An arginine on a β-strand, with several tyrosines for company, marked the binding site on the target, a DUF4367 domain-containing protein from Sphingobacterium. The sequence shown may be just one domain of it. The binder was a helical minibinder of 86 residues. All structures and outcomes here came from a structure prediction model, and none was tested experimentally.

Target sequence: MSVLKIIVNKKEVLIPYKFERKYGLVNYIINGKNGAVYYFRKYDEGDFHLAYGTMKEELAGAIIESIKEIHK

Starting design: GEAVKKEYRRVKRFIYRKLSDLDLRARHGKSLRRLSRRIRRFEREVERLKRRLGRKYRNAKALKRFLRWALKQIRELKEAVEEEEQ

This is the structural model for those sequences.
């Protein structure tokens, strides 16, 4: 299980994720509390976005920035 | 030129958006039978698009390769959904 590192309120938070590439889609999958699932996706030269799930914009933005740092 | 590049970008955007939507429905959707029908419809749409654009842009090798690749992806998704439906 891989983890993302983000900074929230000056504290380091580690978020487990799964990486998947299928059908030309790049997908970072995060499981939250109470069975919540979040899919962060991009395709081709596009930007990462929250494709599934509901999350505060600030948190989603921090996760996207962390994904961009590790994504090759 | 520019007309072909613009069309290629438009086609990629259309196809990737639809593939993403169908994949999400496969993971979280209610009816695999309805999804299977949607995927087959999309497959036919892309086949028609490939024929039309192949006639219009006879020398657009990159566009042709992308559409062939896209159909392969659509068919893989179709097969995965049909297997799950069983």
């Amino acid at each position: 299980m891989s983890v993302l590192k983000i900074i929230v309120n000056k504290k380091e938070v580690l978020i487990p994720y799964k990486f998947e590439r299928k059908y030309g889609l790049v997908n970072y999958i995060i499981n939250g509390k109470n069975g919540a699932v979040y899919y962060f996706r991009k395709y081709d030269e596009g930007d990462f976005h929250l494709a599934y799930g509901t999350m505060k914009e600030e948190l989603a933005g921090a996760i996207i920035e962390s994904i961009k740092e590790i994504h090759k | 030129g520019e007309a072909v590049k613009k069309e290629y970008r438009r086609v990629k955007r259309f196809i990737y958006r639809k593939l993403s939507d169908l994949d999400l429905r496969a993971r979280h959707g209610k009816s695999l039978r309805r999804l299977s029908r949607r995927i087959r419809r999309f497959e036919r749409e892309v086949e028609r698009l490939k024929r039309r654009l192949g006639r219009k842009y006879r020398n657009a090798k990159a566009l042709k390769r992308f559409l062939r690749w896209a159909l392969k992806q659509i068919r893989e998704l179709k097969e995965a959904v049909e297997e799950e439906e069983q």

The arginine was the target's Arg41. Its strand neighbours included Glu20, Gly24, Leu25, Tyr39, Ala51 and Tyr52, while Tyr23, Tyr43 and Asp44 lay in loops.

In the starting model, the binder's first helix ran across this surface. Its Lys12 formed a salt bridge with the target's Asp44, and its Tyr16 lay against Gly24, Tyr43 and Asp44. Further along, the binder's Ser20, Asp23 and Leu24 met Arg41 through hydrogen bonding, a salt bridge and packing, respectively. The binder's Arg27 paired with Glu20, and its His28 reached Tyr39 and Tyr52. From the third helix, Trp69, Gln73 and Leu77 gathered around the target's Tyr23.

## Candidate 1: H28F+Q73N

H28F+Q73N was favored by the calculation over the starting design. The binder's His28 had packed against the target's Tyr39 and Tyr52 and hydrogen-bonded to Tyr39. Phe28 kept the packing, and the binder's Arg27 now made a hydrogen bond to Tyr39 instead. A nonpolar ring plausibly suited these tyrosines better than a polar imidazole.

On the third helix, Asn73 stayed against the target's Tyr23 and added a hydrogen bond to the Gly24 backbone. Some packing was lost elsewhere, including binder Tyr16 against Gly24 and binder Trp69 against Tyr23. This comparison could not divide the credit, and both substitutions were carried forward.

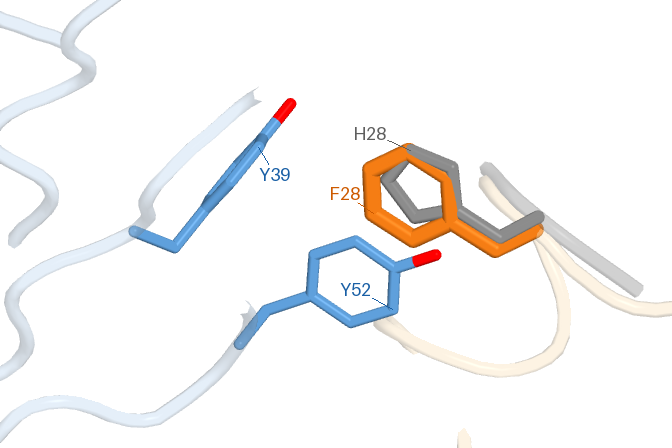
H28F beside the target's Tyr39 and Tyr52, with the old side chain in gray, the new one in orange and target residues in blue. In every panel, a dashed line is a polar contact in that particular model; the text counts only contacts that most of the models share.

## Candidate 2: Y16I+L19F

With Y16I+L19F, predicted binding was greatly reduced from that of the best design so far. The binder's Tyr16 had rested on the target's Tyr43 and Asp44, while its Leu19 only grazed Tyr23 and Leu25. The model could not place the candidate reliably, so there were no new contacts to interpret. Losing a flat ring at position 16, adding bulk at 19, or both might have upset the seating of the first helix. Neither was kept.

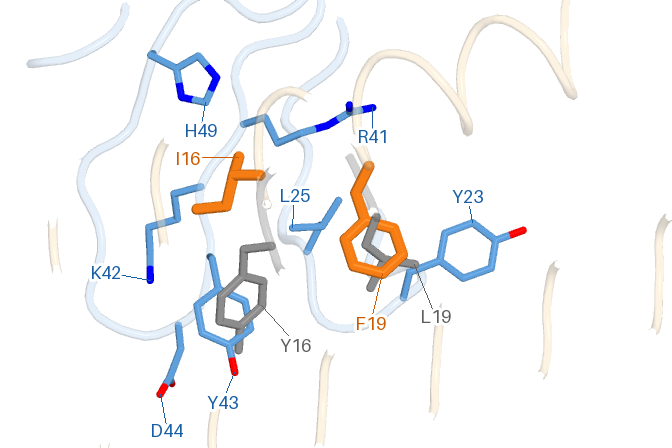
Y16I+L19F, with target residues including Tyr23, Leu25, Tyr43 and Asp44.

## Candidate 3: Y16W+N73L

Y16W+N73L brought a large predicted loss and was set aside. The binder's Trp16 covered more of the target than tyrosine had, adding Tyr23, Gly24 and Leu25 to Tyr43 and Asp44. Leu73, however, made no lasting contact, giving up asparagine's packing on Tyr23 and its hydrogen bond to Gly24.

The binder's Trp69 and Glu76 also came off the target, its Ser20 lost a hydrogen bond to Tyr43, and its Arg27 moved near the like-charged target Lys22. Broader contact at one position thus came with a looser third helix, though either substitution could have been the cause.

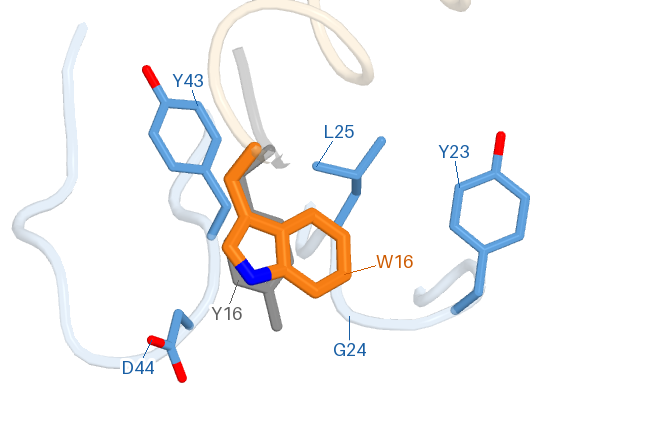
Y16W among the target's Tyr23, Gly24, Leu25, Tyr43 and Asp44.

## Candidate 4: Y16A+N73K

The candidate carrying Y16A+N73K was expected to be a much weaker binder than the best design so far. Alanine removed the ring that had lain on the target's Tyr43 and Asp44. Lysine put a long, charged side chain where a short amide had met Tyr23 and the Gly24 backbone. No dependable bound arrangement emerged, perhaps because contacts on both helices were disturbed at once, and the pair was dropped.

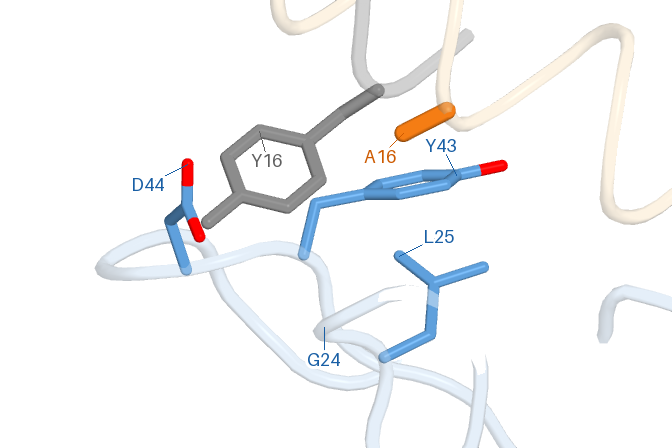
Y16A with the target's Gly24, Leu25, Tyr43 and Asp44.

## Candidate 5: Y8F

Y8F left predicted binding essentially unchanged. Position 8, early in the binder's first helix, had no persistent contact with the target as either tyrosine or phenylalanine. Removing the hydroxyl therefore took nothing from the interface, and Tyr8 stayed.

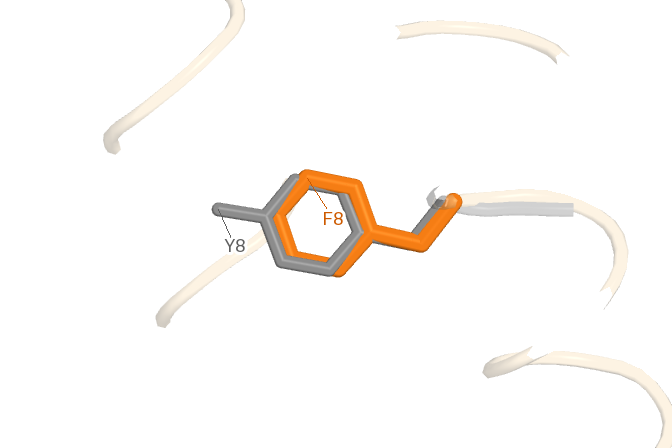
Y8F, with no target residue near enough to be drawn.

## Candidate 6: F14Y

The calculation was indifferent to F14Y. Although the binder's position 14 lay between interface residues Lys12 and Tyr16 in sequence, neither ring there engaged the target. The added hydroxyl found no partner across the interface, and Phe14 was retained.

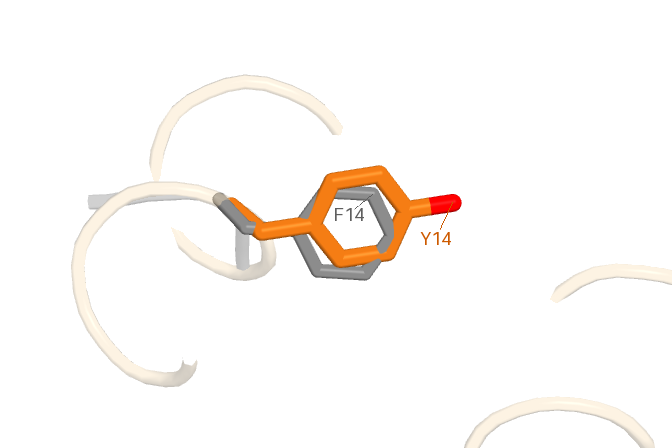
F14Y, with no target residue within drawing range.

## Candidate 7: L24F+F28W

L24F+F28W was strongly disfavored by the calculation. The binder's Leu24 had fitted against the target's Arg41, Ala51 and Tyr52, whereas Phe24 reached only Tyr52. Trp28 kept the same partners as phenylalanine, Tyr39 and Tyr52.

The lost contacts suggested that a rigid ring at 24 could not settle where the branched leucine had. But the two positions were one helical turn apart and were enlarged together, so crowding from tryptophan could also have contributed. Both were discarded.

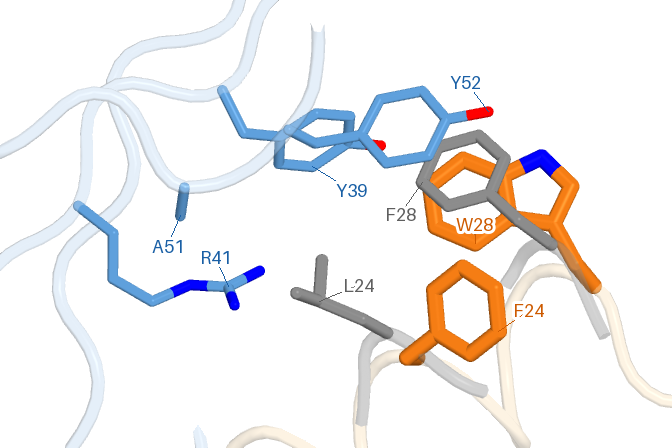
L24F+F28W facing the target's Tyr39, Arg41, Ala51 and Tyr52.

## Candidate 8: K78R+E85L

K78R+E85L gave a predicted gain over the best design so far. Both positions lay in the binder's third helix, and neither held a contact with the target before or after. The only interface change was the loss of the hydrogen bond from binder Ser20 to target Tyr43, so the contacts did not explain the gain. An indirect effect on the helix or on the binder's overall charge was possible. Both substitutions were carried forward.

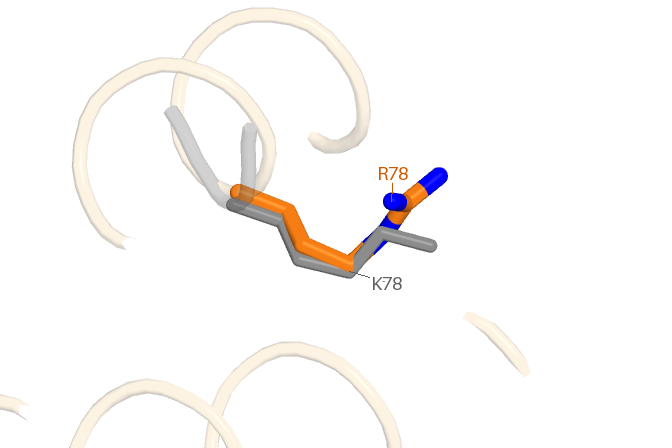
K78R, with no target residue close enough to appear.

## Candidate 9: W69T

After W69T, predicted binding stayed about level. The binder's Trp69 had lain against the target's Gly24, and the much smaller threonine no longer reached the target. That contact evidently added little in this design, despite the size of the indole ring. With nothing gained, Trp69 remained.

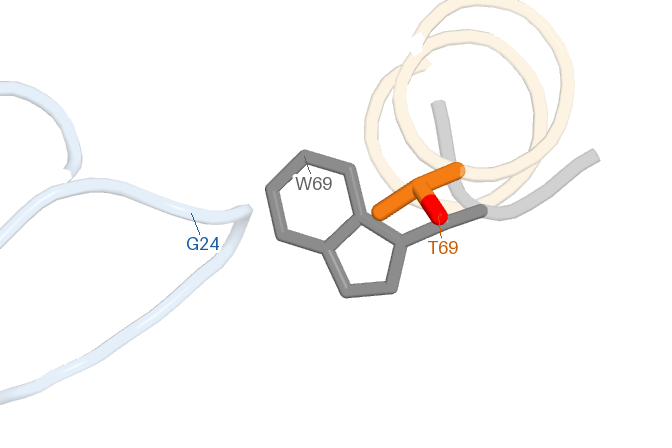
W69T near the target's Gly24.

## Candidate 10: L19F+N73D

Predicted binding fell sharply with L19F+N73D. In the best design so far, the binder's Leu19 and Asn73 both packed on the target's Tyr23, and Asn73 also hydrogen-bonded to the Gly24 backbone. The candidate's position on the target was too uncertain for its contacts to be read.

Aspartate resembles asparagine in shape but is charged and normally cannot donate a side-chain hydrogen bond, which may have mattered here. Phe19 had now appeared twice with a large predicted loss, though never alone. Neither substitution was adopted.

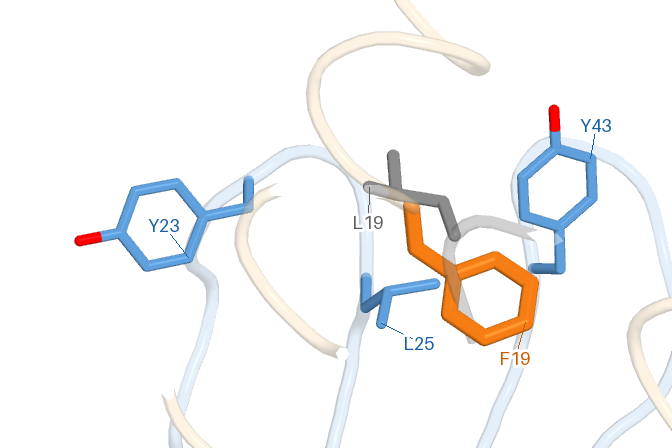
L19F with the target's Tyr23, Leu25 and Tyr43.

## Candidate 11: N73Q

N73Q, a return to the starting residue, improved predicted binding and was carried forward. The binder's Gln73 still packed on the target's Tyr23 but lacked asparagine's hydrogen bond to Gly24. Meanwhile, binder Tyr16 regained its contact with Gly24, and binder Trp69 returned to Tyr23.

The longer amide seemed to let these rings settle against the target, which was apparently worth more than the hydrogen bond. In hindsight, this pointed to H28F as the likely source of the predicted gain in candidate 1.

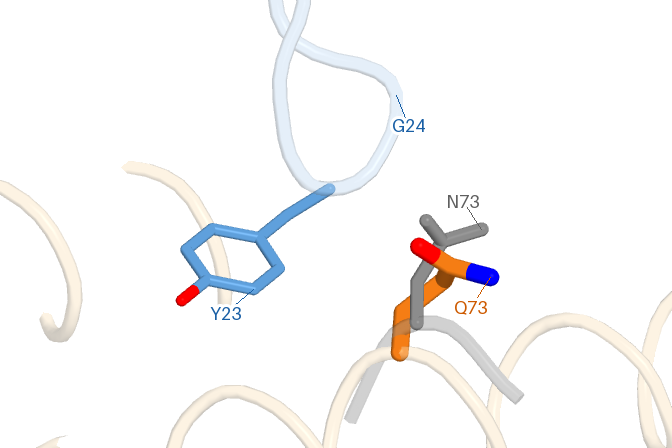
N73Q beside the target's Tyr23 and Gly24.

## Candidate 12: S20E+Q73S

The calculation heavily disfavored S20E+Q73S. The binder's Ser20 had hydrogen-bonded to the target's Arg41 through both backbone and side chain, and packed on Tyr43. Glutamate kept the backbone bond, packed on Arg41 and Tyr43, and hydrogen-bonded to Tyr43 and His49, but formed no salt bridge with the arginine. The binder's Ser73 still touched Tyr23.

Elsewhere, binder Leu24 and Ala80 gained packing on Tyr52 and Tyr23, respectively. However, binder Lys12 lost its packing on Asp44, and the Tyr16 and Trp69 contacts just restored by glutamine disappeared. A longer residue at 20 or a shorter one at 73 could have shifted the helices. The pair was not kept.

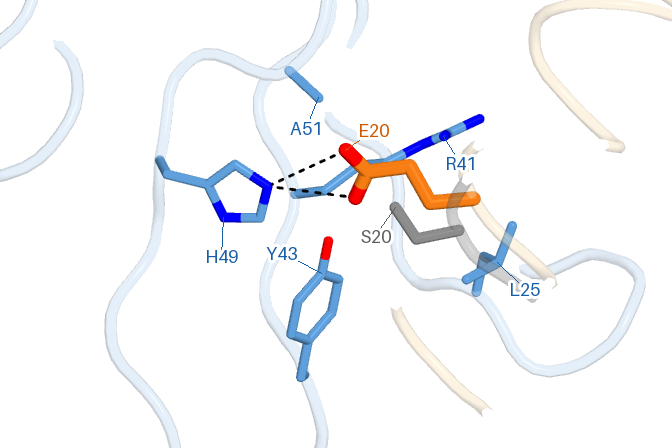
S20E with the target's Leu25, Arg41, Tyr43, His49 and Ala51.

## Candidate 13: F28K

F28K alone produced a large predicted loss. Where the binder's phenylalanine had packed on the target's Tyr39 and Tyr52, lysine found no stable partner, and the binder took up a different position on the target. A flexible, charged chain apparently could not replace a ring against these tyrosines. This suggested that Phe28, which stayed, helped to anchor the whole arrangement.

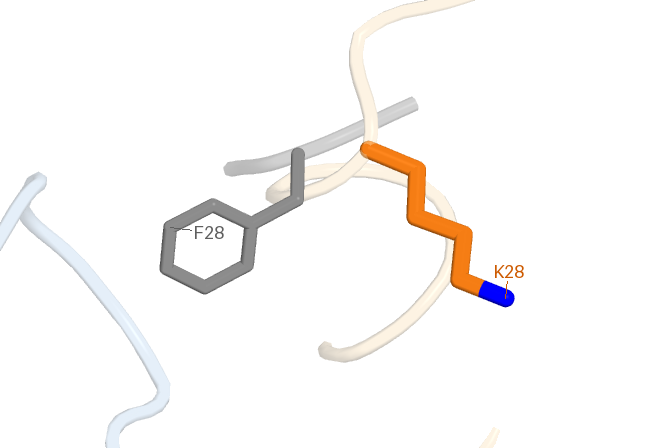
F28K, with the old binder laid onto the new pose and no target residue near enough to be drawn.

## Candidate 14: R17L

With R17L, the design was expected to be a far weaker binder. The binder's Arg17 had only brushed the target's Tyr43, and leucine made an equally marginal contact with Leu25. Binder Ser20 also lost its packing on Tyr43. These small changes did not account for so large an effect. A long, charged residue may have suited this edge of the interface better than a hydrophobic one, and Arg17 was kept.

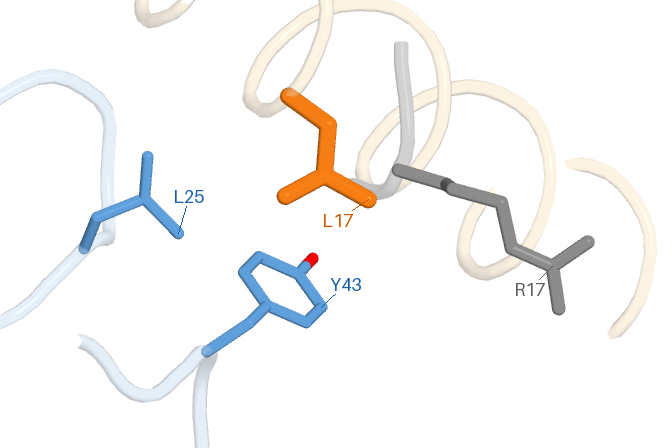
R17L near the target's Leu25 and Tyr43.

## Candidate 15: Y16F

Y16F made no appreciable difference to predicted binding. The binder's Phe16 lay on the target's Gly24, Tyr43 and Asp44 just as tyrosine had, so the hydroxyl appeared dispensable. The six-membered ring was probably the useful part, although isoleucine, alanine and tryptophan had been tried there only alongside other substitutions. Tyr16 stayed in place.

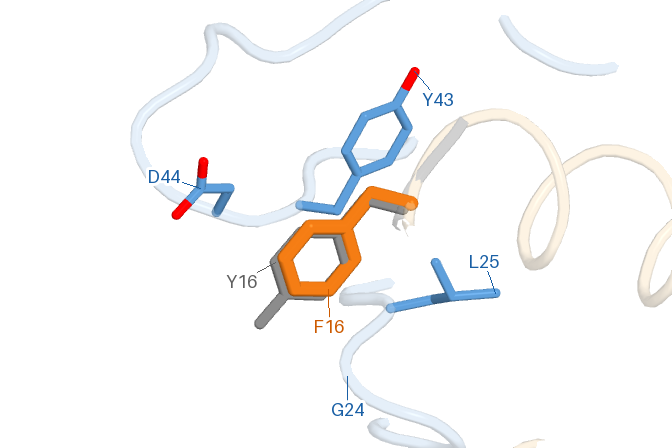
Y16F against the target's Gly24, Leu25, Tyr43 and Asp44.

## Candidate 16: R27Y+E76V

For R27Y+E76V, predicted binding was severely reduced. The binder's Arg27 had formed a salt bridge with the target's Glu20 and had both packed on and hydrogen-bonded to Tyr39, despite lying near the positive Arg41. Binder Glu76 had rested on Tyr23. The model settled on no trustworthy complex for the candidate. Tyrosine would have removed the repulsion from Arg41, but it could not supply the salt bridge. The pair was left behind.

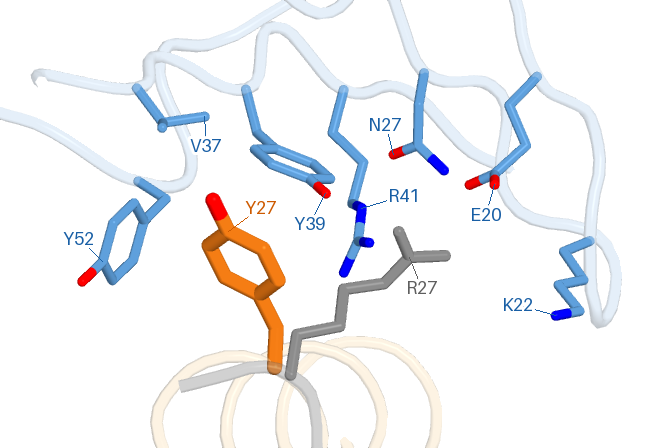
R27Y, with the candidate laid onto the earlier design's pose, near target residues including Glu20, Tyr39, Arg41 and Tyr52.

## Candidate 17: E76V

On its own, E76V yielded neither a predicted gain nor a loss. Valine packed on the target's Tyr23 as glutamate had, and the binder's Asp23 also came into contact with that ring. The charge at binder position 76 therefore seemed unimportant, which implicated R27Y in the previous candidate's predicted loss. Glu76 was retained.

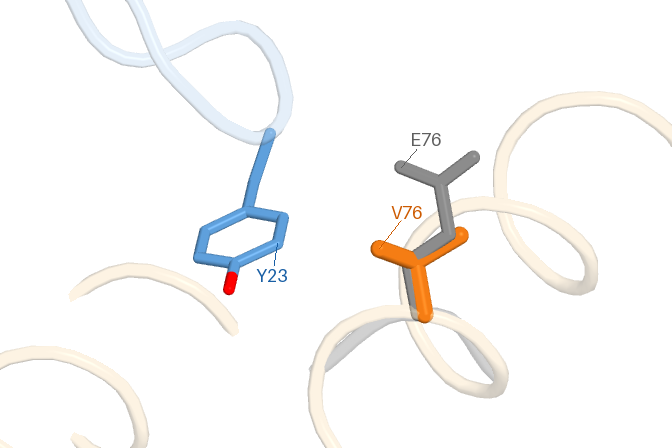
E76V beside the target's Tyr23.

## Candidate 18: L19W

L19W was disfavored by the calculation by a wide margin. The binder's Leu19 had only skimmed the target's Tyr23 and Leu25, whereas tryptophan packed on both and hydrogen-bonded to the Tyr23 backbone. At the same time, the binder's Gln73 and Leu77 lost their hold on Tyr23.

The indole seemed to win its contacts by displacing the third helix from that tyrosine. Such crowding would also fit the two candidates that carried Phe19. Leu19 remained.

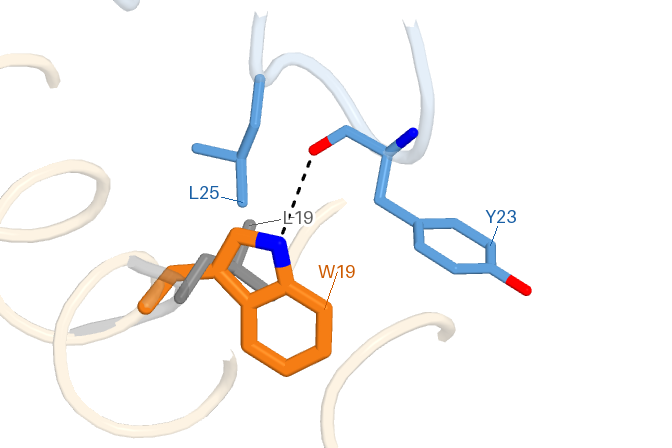
L19W against the target's Tyr23 and Leu25.

## The best design

The best design overall was candidate 11, which differed from the start by H28F+K78R+E85L. It was expected to be a much stronger binder than the starting design, and its interface was modelled with confidence.

Final design: GEAVKKEYRRVKRFIYRKLSDLDLRARFGKSLRRLSRRIRRFEREVERLKRRLGRKYRNAKALKRFLRWALKQIRELREAVEEELQ

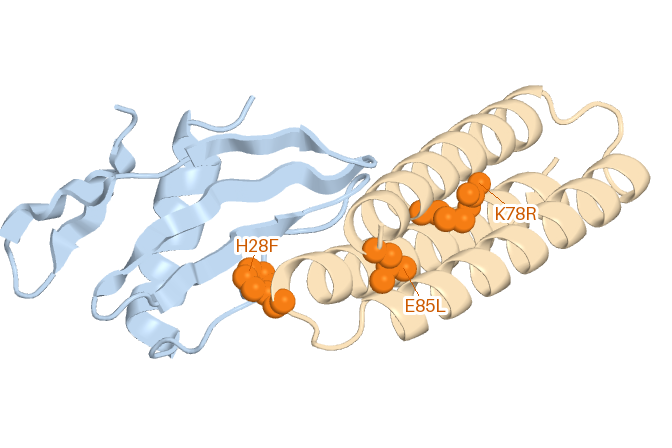
The whole final complex, with the target in pale blue, the binder in pale orange and the side chains that differ from the start as orange spheres.

## What the predictions favored

The predictions favored a first helix that alternated packing with polar contacts. At binder position 28, they preferred phenylalanine against the target's Tyr39 and Tyr52. At 16, tyrosine or phenylalanine served equally well against Gly24, Tyr43 and Asp44. Around the target's Arg41, the best design kept a small hydrogen-bonding Ser20, an acidic Asp23 and an aliphatic Leu24. Positive binder residues at 12 and 27 paired with the target's Asp44 and Glu20. Of these, Lys12 and Asp23 were never varied, and positions 20, 24 and 27 were changed only in pairs.

On the binder's third helix, the predictions favored glutamine over asparagine at 73, packing with Leu77 on the target's Tyr23. Positions 69 and 76 each tolerated a smaller residue. Arg78 and Leu85 were favored together, for reasons the contacts did not reveal.

The clearest things to avoid in the binder were lysine at 28, leucine in place of Arg17 and a bulky aromatic at 19. Giving up Arg27 or enlarging positions 24 and 28 together also looked costly. Above all, the predictions favored side chains that let both helices stay seated over those that added contacts of their own while their neighbours lost hold of the target's Tyr23.